# A nanobody against a PqqD family protein

The site on this PqqD family protein from Rhodospirillum rubrum mixes hydrophobic side chains with many acidic groups and a few basic ones. A binder has to cover the greasy parts without stranding charges away from water. Every structure and outcome here is computed by a model, and none is measured.

Target sequence: MERRPDHSKDFAFMITLASRIAIRPGLMAREIDDEMVMMDIESGQYFTLDGVGTEVWRLLGQPIQVSTLGDRLMELYEGDRTAIDADLLRFLESLLEKRLIEIRP

Starting nanobody: QVQLVESGGGLVQPRGSLRLSCAASGFTFSDYWMSWYRQAPGKEREMVSTIFSSGSSTNYSDSVKGRFTISRDNAKNTVYLHMNSLKPEDTAVYYCNAGDAPPRPWGQGTQVTVSS

Numbering is sequential along each chain, with no antibody scheme applied. Every change is in the binder, and each trial is compared with the baseline, the best design so far.

## CDR3 and the edge of CDR2

Trial 1 changes S to L at position 54, A to K at position 101 and P to K at position 103. S54 grazes target A83, A101 rests on target L49 and hydrogen bonds through its backbone to target K98, and P103 lies against target T48. The variant ranks far worse, with no reliable pose. Lysines near target K98 could be repelled, but the three effects cannot be separated.

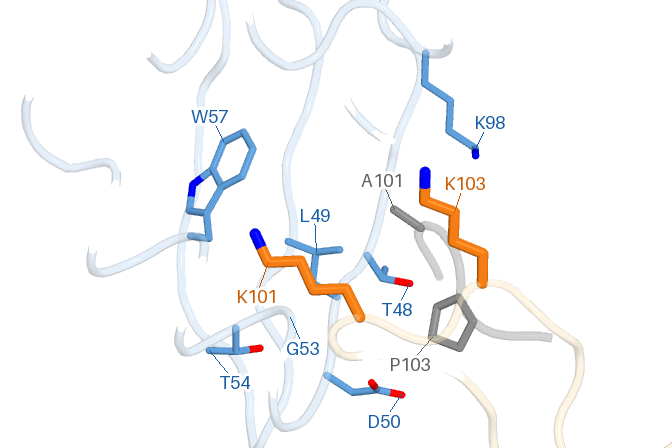
A to K at position 101 and P to K at position 103 are overlaid on the baseline pose near target T48, L49 and K98, with old side chains gray, new ones orange and target residues blue. These views use one predicted model apiece and draw its polar contacts as dashes; only those that persist from model to model count as bonds in the text.

Trial 2 changes G to R at position 99, where glycine has no consistent target contact. It ranks far worse, and the model cannot place it with confidence. The loop may depend on glycine's small size or flexibility.

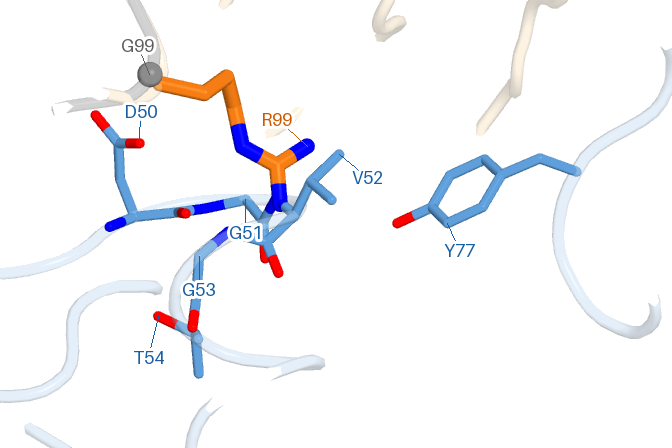
G to R at position 99 is overlaid on the baseline pose near target D50, G51 and V52.

## Around target D87 and R90

Binder S53 hydrogen bonds to target D87 through both backbone and side chain. Trial 3 changes S to R at position 53 and ranks far worse, leaving the pose uncertain. Although arginine complements an acid in charge, it probably cannot reproduce serine's short-range bonding.

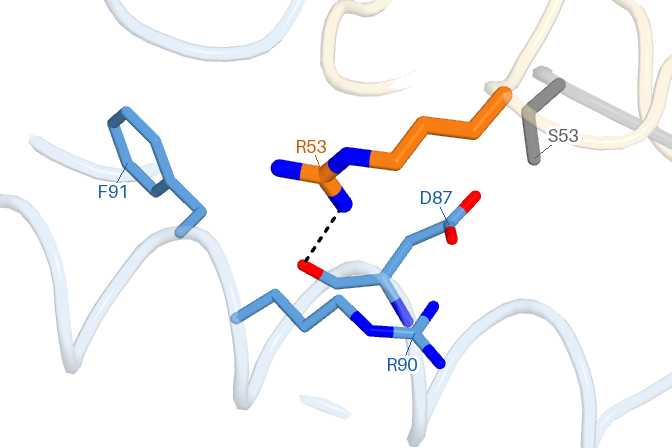
S to R at position 53 is shown with target D87, R90 and F91.

Trial 4 changes F to K at position 52, whose ring lies against target V52, Y77, I84 and D87. The result ranks far worse and has no dependable pose. A charged, flexible chain is likely a poor cover for this mostly hydrophobic patch.

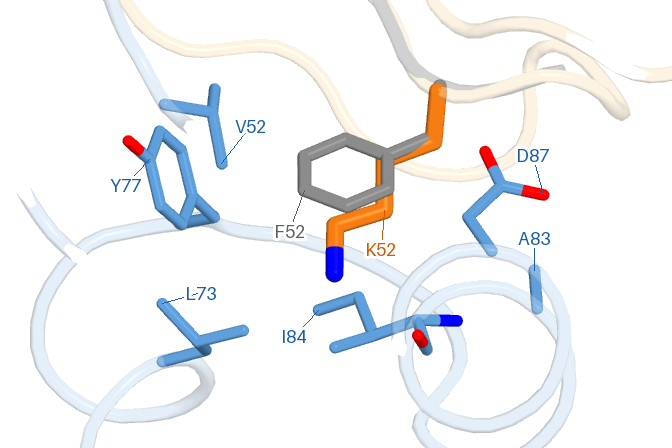
F to K at position 52 is overlaid on the baseline pose among target V52, Y77, I84 and D87.

In trial 5, D to Y at position 31 replaces a residue that leans on target R90 and forms a salt bridge with it. The ranking is about the same, so the baseline stays. Tyrosine touches target D6 and R90 and makes a backbone hydrogen bond to R90, which may offset the lost charge pair.

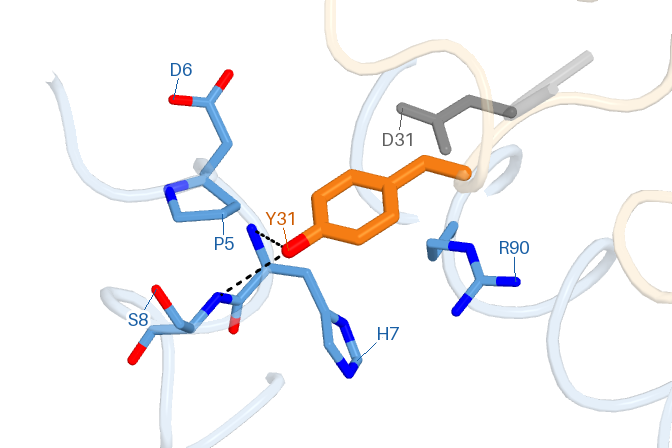
D to Y at position 31 is shown with target D6 and R90.

## CDR2 along target L76 to I84

Trial 6 combines S to H at position 56, N to S at position 59 and G to D at position 99. S56 skims target E78, G79, D80 and A83, N59 bonds to the target L76 backbone and touches Y77, and G99 has no regular partner. This ranks far worse, without a credible pose. An acid near target D50 is one suspect, though not an isolated one.

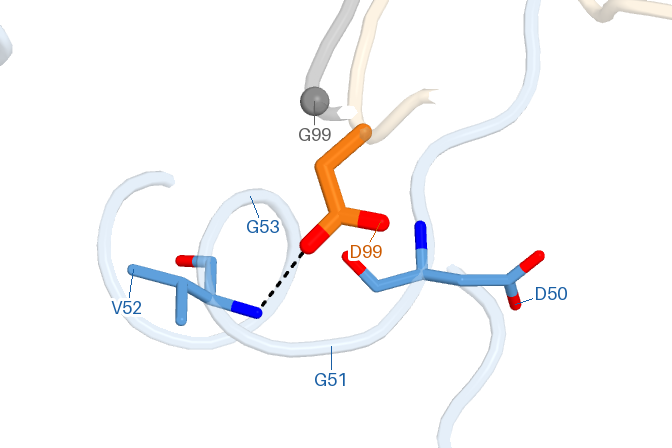
G to D at position 99 is shown with target D50, G51 and V52.

Trial 7 changes S to R at position 57. The serine hydrogen bonds to the backbone of target E78 and D80 and sits against I84. The variant ranks far worse, and no clear pose emerges. Despite the nearby acids, the space is probably too tight for arginine.

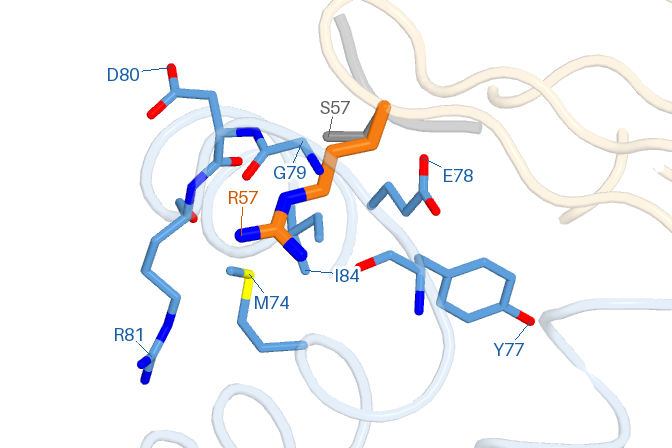
S to R at position 57 is overlaid on the baseline pose beside target E78, D80 and I84.

Trial 8 changes F to W at position 52, S to K at position 56 and N to M at position 59. F52 covers the target's hydrophobic patch, S56 skims its loop, and N59 meets target L76 and Y77. The design ranks about level and is not kept. W52 retains target Y77, I84 and D87 but loses V52, K56 grazes target D80, and M59 keeps only Y77. Another aromatic ring seems acceptable at position 52, at least in this combination.

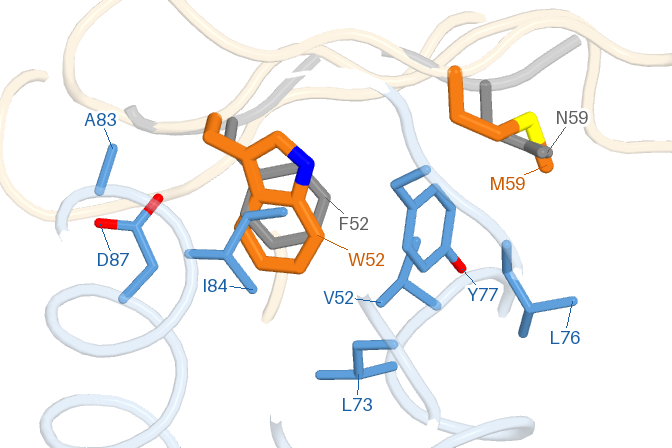
F to W at position 52 and N to M at position 59 are shown with target V52, L76, Y77 and I84.

Trial 9 changes F to L at position 52, again replacing the ring on target V52, Y77, I84 and D87. It ranks far worse, with no trustworthy pose. Hydrophobicity alone appears insufficient, and the patch probably needs a broad aromatic face.

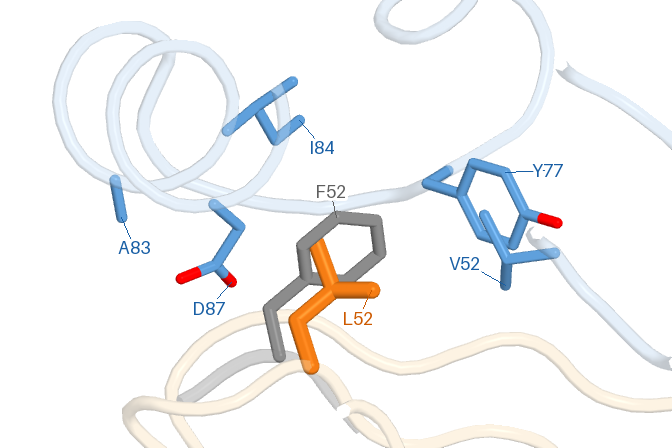
F to L at position 52 is shown with target V52, Y77, I84 and D87.

Trial 10 makes T to V at position 58, N to Q at position 59 and G to N at position 99. T58 pairs backbone to backbone with target E78, N59 meets target L76 and Y77, and G99 makes no lasting contact. The combination ranks far worse and cannot be placed reliably. Losing glycine may again matter, but no single change can be blamed.

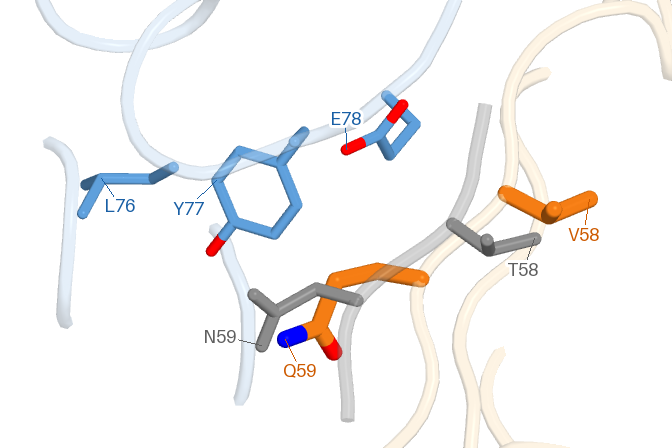
T to V at position 58 and N to Q at position 59 are shown with target L76, Y77 and E78.

Trial 11 tests N to S at position 59 alone, replacing the residue that bonds to target L76 and touches Y77. The ranking hardly moves, and the baseline stands. Serine keeps only the Y77 contact, so the hydrogen bond looks dispensable. This points to position 56 or 99 as the trouble in trial 6.

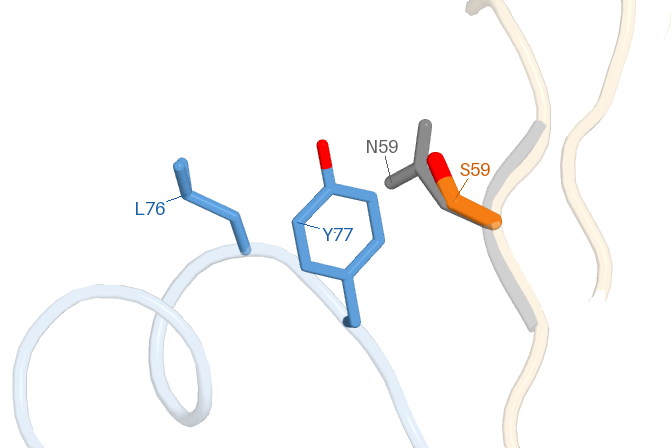
N to S at position 59 is shown with target L76 and Y77.

## Around target D50 and K98

Trial 12 changes W to L at position 33, N to K at position 97 and G to I at position 99. W33 spans target V52, G53, D87 and F91, N97 grazes target D50, and G99 has no steady partner. The variant ranks far worse, its pose unresolved. Shrinking the tryptophan or crowding CDR3 could each be responsible.

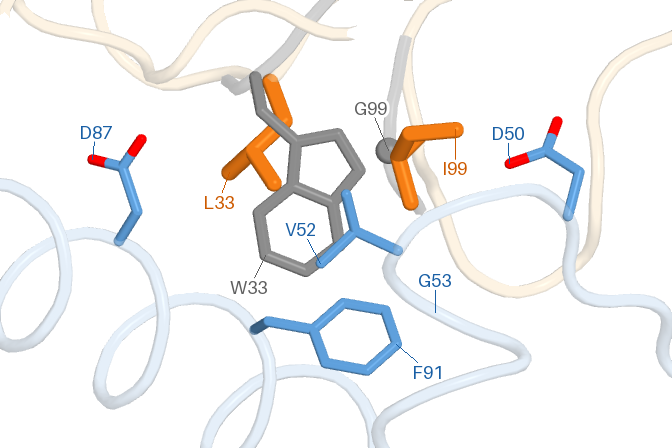
W to L at position 33 and G to I at position 99 are overlaid on the baseline pose near target D50, V52 and F91.

Trial 13 changes P to I at position 102, which rests against target K98. It ranks better and becomes the baseline. Isoleucine still touches K98, while binder A101 gains a backbone hydrogen bond with target T48. Binder W33 now bonds to target D50 and leaves D87. Removing proline's constraint may let CDR3 settle against the target strand.

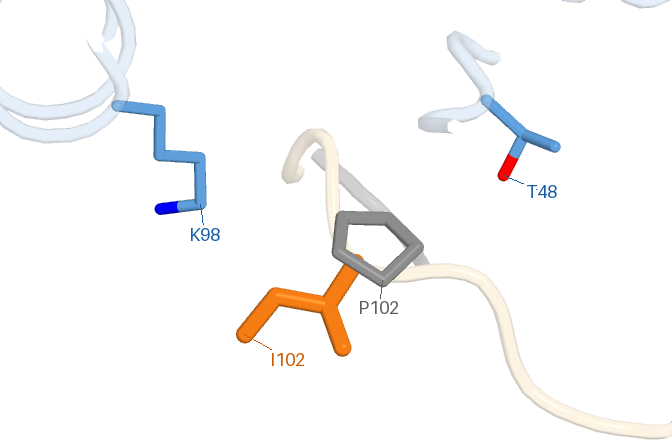
P to I at position 102 is shown with target T48 and K98.

## The three loops, from target D50 to R90

Trial 14 changes S to F at position 54, where serine only brushes target A83. The design ranks far worse, with no convincing pose. So light a contact explains little, but a bulky hydrophobe may disturb the CDR2 turn.

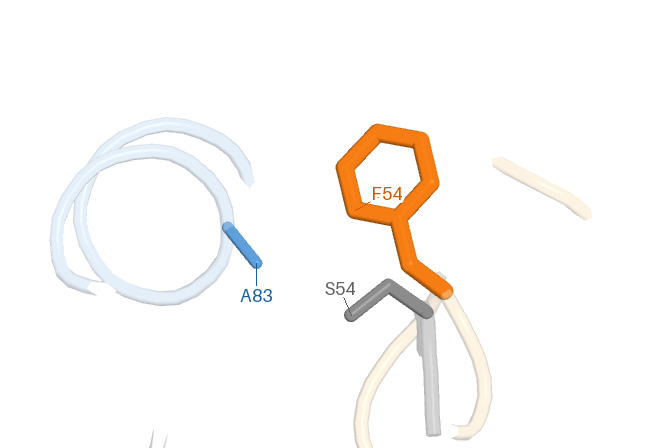
S to F at position 54 is shown with target A83.

Trial 15 combines D to Y at position 31, S to D at position 35 and S to G at position 57. D31 touches and bonds to target R90, S35 grazes target D50, and S57 bonds to the target D80 backbone and touches I84. This ranks worse and is dropped. Y31 keeps the R90 contacts, and G57 pairs with the target E78 backbone but loses I84. D35 sits near target D50, which loses its bond to binder W33. Repulsion between the acids is a plausible contributor.

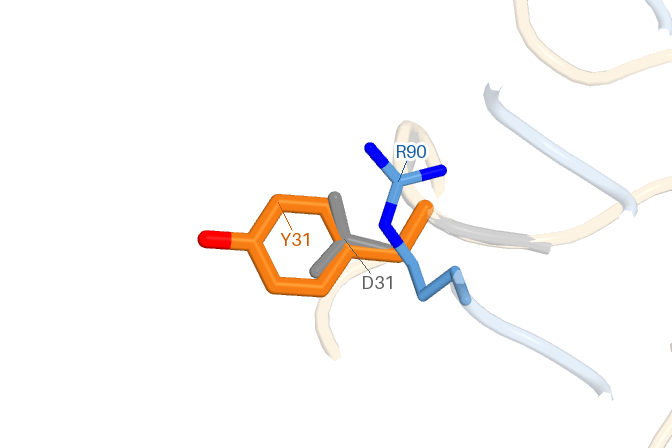
D to Y at position 31 is shown with target R90.

Trial 16 changes S to A at position 57, removing the hydroxyl from the residue that meets target D80 and I84. The variant ranks better and is carried forward. Alanine stays against I84, binder S56 gains a backbone bond with target D80, and binder W33 regains target D87. A methyl group likely suits this snug spot beside isoleucine.

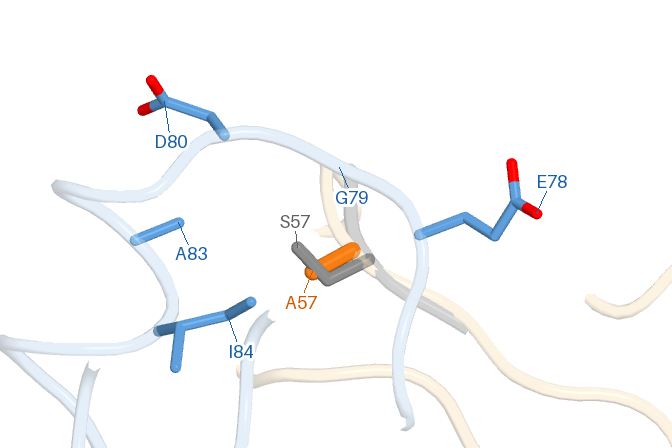
S to A at position 57 is shown with target E78, D80 and I84.

Trial 17 makes S to N at position 54, G to R at position 99 and I to V at position 102. The old residues lightly touch target A83, target D50, and target T48 and K98, respectively. It ranks worse, leaving the baseline in place. N54 still grazes A83 and V102 touches K98. R99 forms salt bridges with target E35 and D50 and bonds to T48, but binder W33 loses D50. That displacement may outweigh the new charge pairs, though the other changes could contribute.

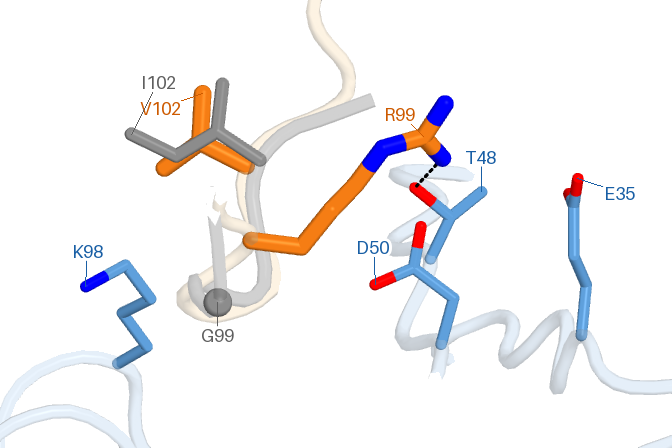
G to R at position 99 and I to V at position 102 are shown with target E35, T48, D50 and K98.

Trial 18 changes Y to W at position 32, S to K at position 56 and T to R at position 58. Y32 grazes target D87, while S56 and T58 pair with the backbones of target D80 and E78. The design ranks better and takes over as the baseline. W32 reaches target F91, and both backbone bonds persist. Aromatic packing and positive charge near an acidic loop may both help, but no new salt bridge appears and no change is isolated.

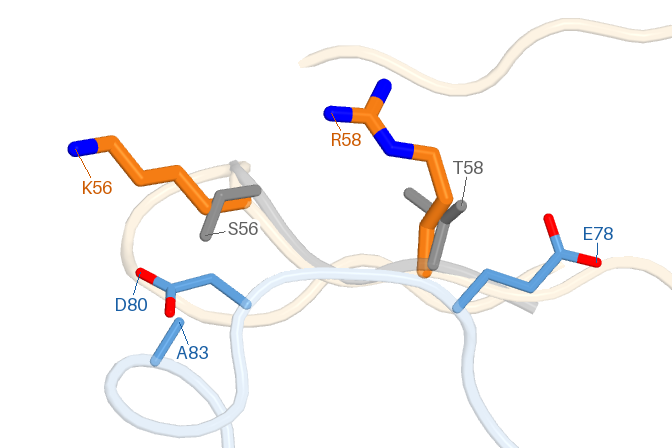
S to K at position 56 and T to R at position 58 are shown with target E78, D80 and A83.

Trial 19 changes G to A at position 99, which now brushes target D50 and F91. The result ranks worse and is set aside. Alanine grazes target D50 and G53, binder W33 loses its bond to D50, and binder P103 loses target Y46 and F47. Even a methyl group seems enough to shift the loop.

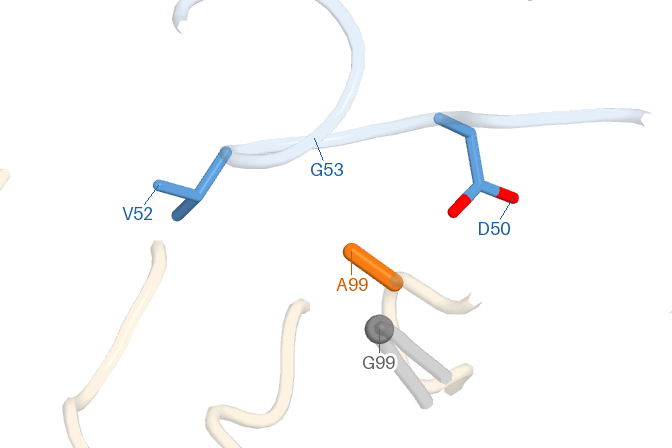
G to A at position 99 is shown with target D50, V52 and G53.

## The whole interface

The best design comes from trial 18 and carries W32, K56, A57, R58 and I102. It ranks far better than the start, with a confidently predicted interface.

Final nanobody: QVQLVESGGGLVQPRGSLRLSCAASGFTFSDWWMSWYRQAPGKEREMVSTIFSSGKARNYSDSVKGRFTISRDNAKNTVYLHMNSLKPEDTAVYYCNAGDAIPRPWGQGTQVTVSS

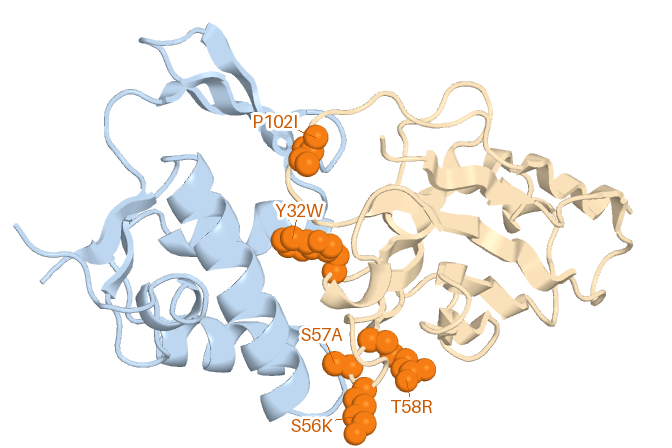
The final complex shows the target in pale blue, the binder in pale orange and the side chains that differ from the start as orange spheres.

The predictions favor an aromatic core, with binder F52 on target Y77, I84 and D87, and binder W33 across target D50, V52, D87 and F91. They favor small residues where the fit appears close: serine at position 53 to bond with target D87, alanine at position 57 against target I84, and glycine at position 99. Isoleucine is preferred to proline at position 102.

Binder positions 56 and 58 hold the target's acidic loop through backbone bonds and accept basic side chains, favored as a set with W32 on target F91. Positions 31 and 59 tolerate some variation.

The predictions argue against leucine or lysine at position 52, a bulky hydrophobe at position 54, arginine at position 53 or 57, replacing G99 and, less certainly, adding acids near target D50. On this acidic surface, positive charge appears welcome only where there is room for it.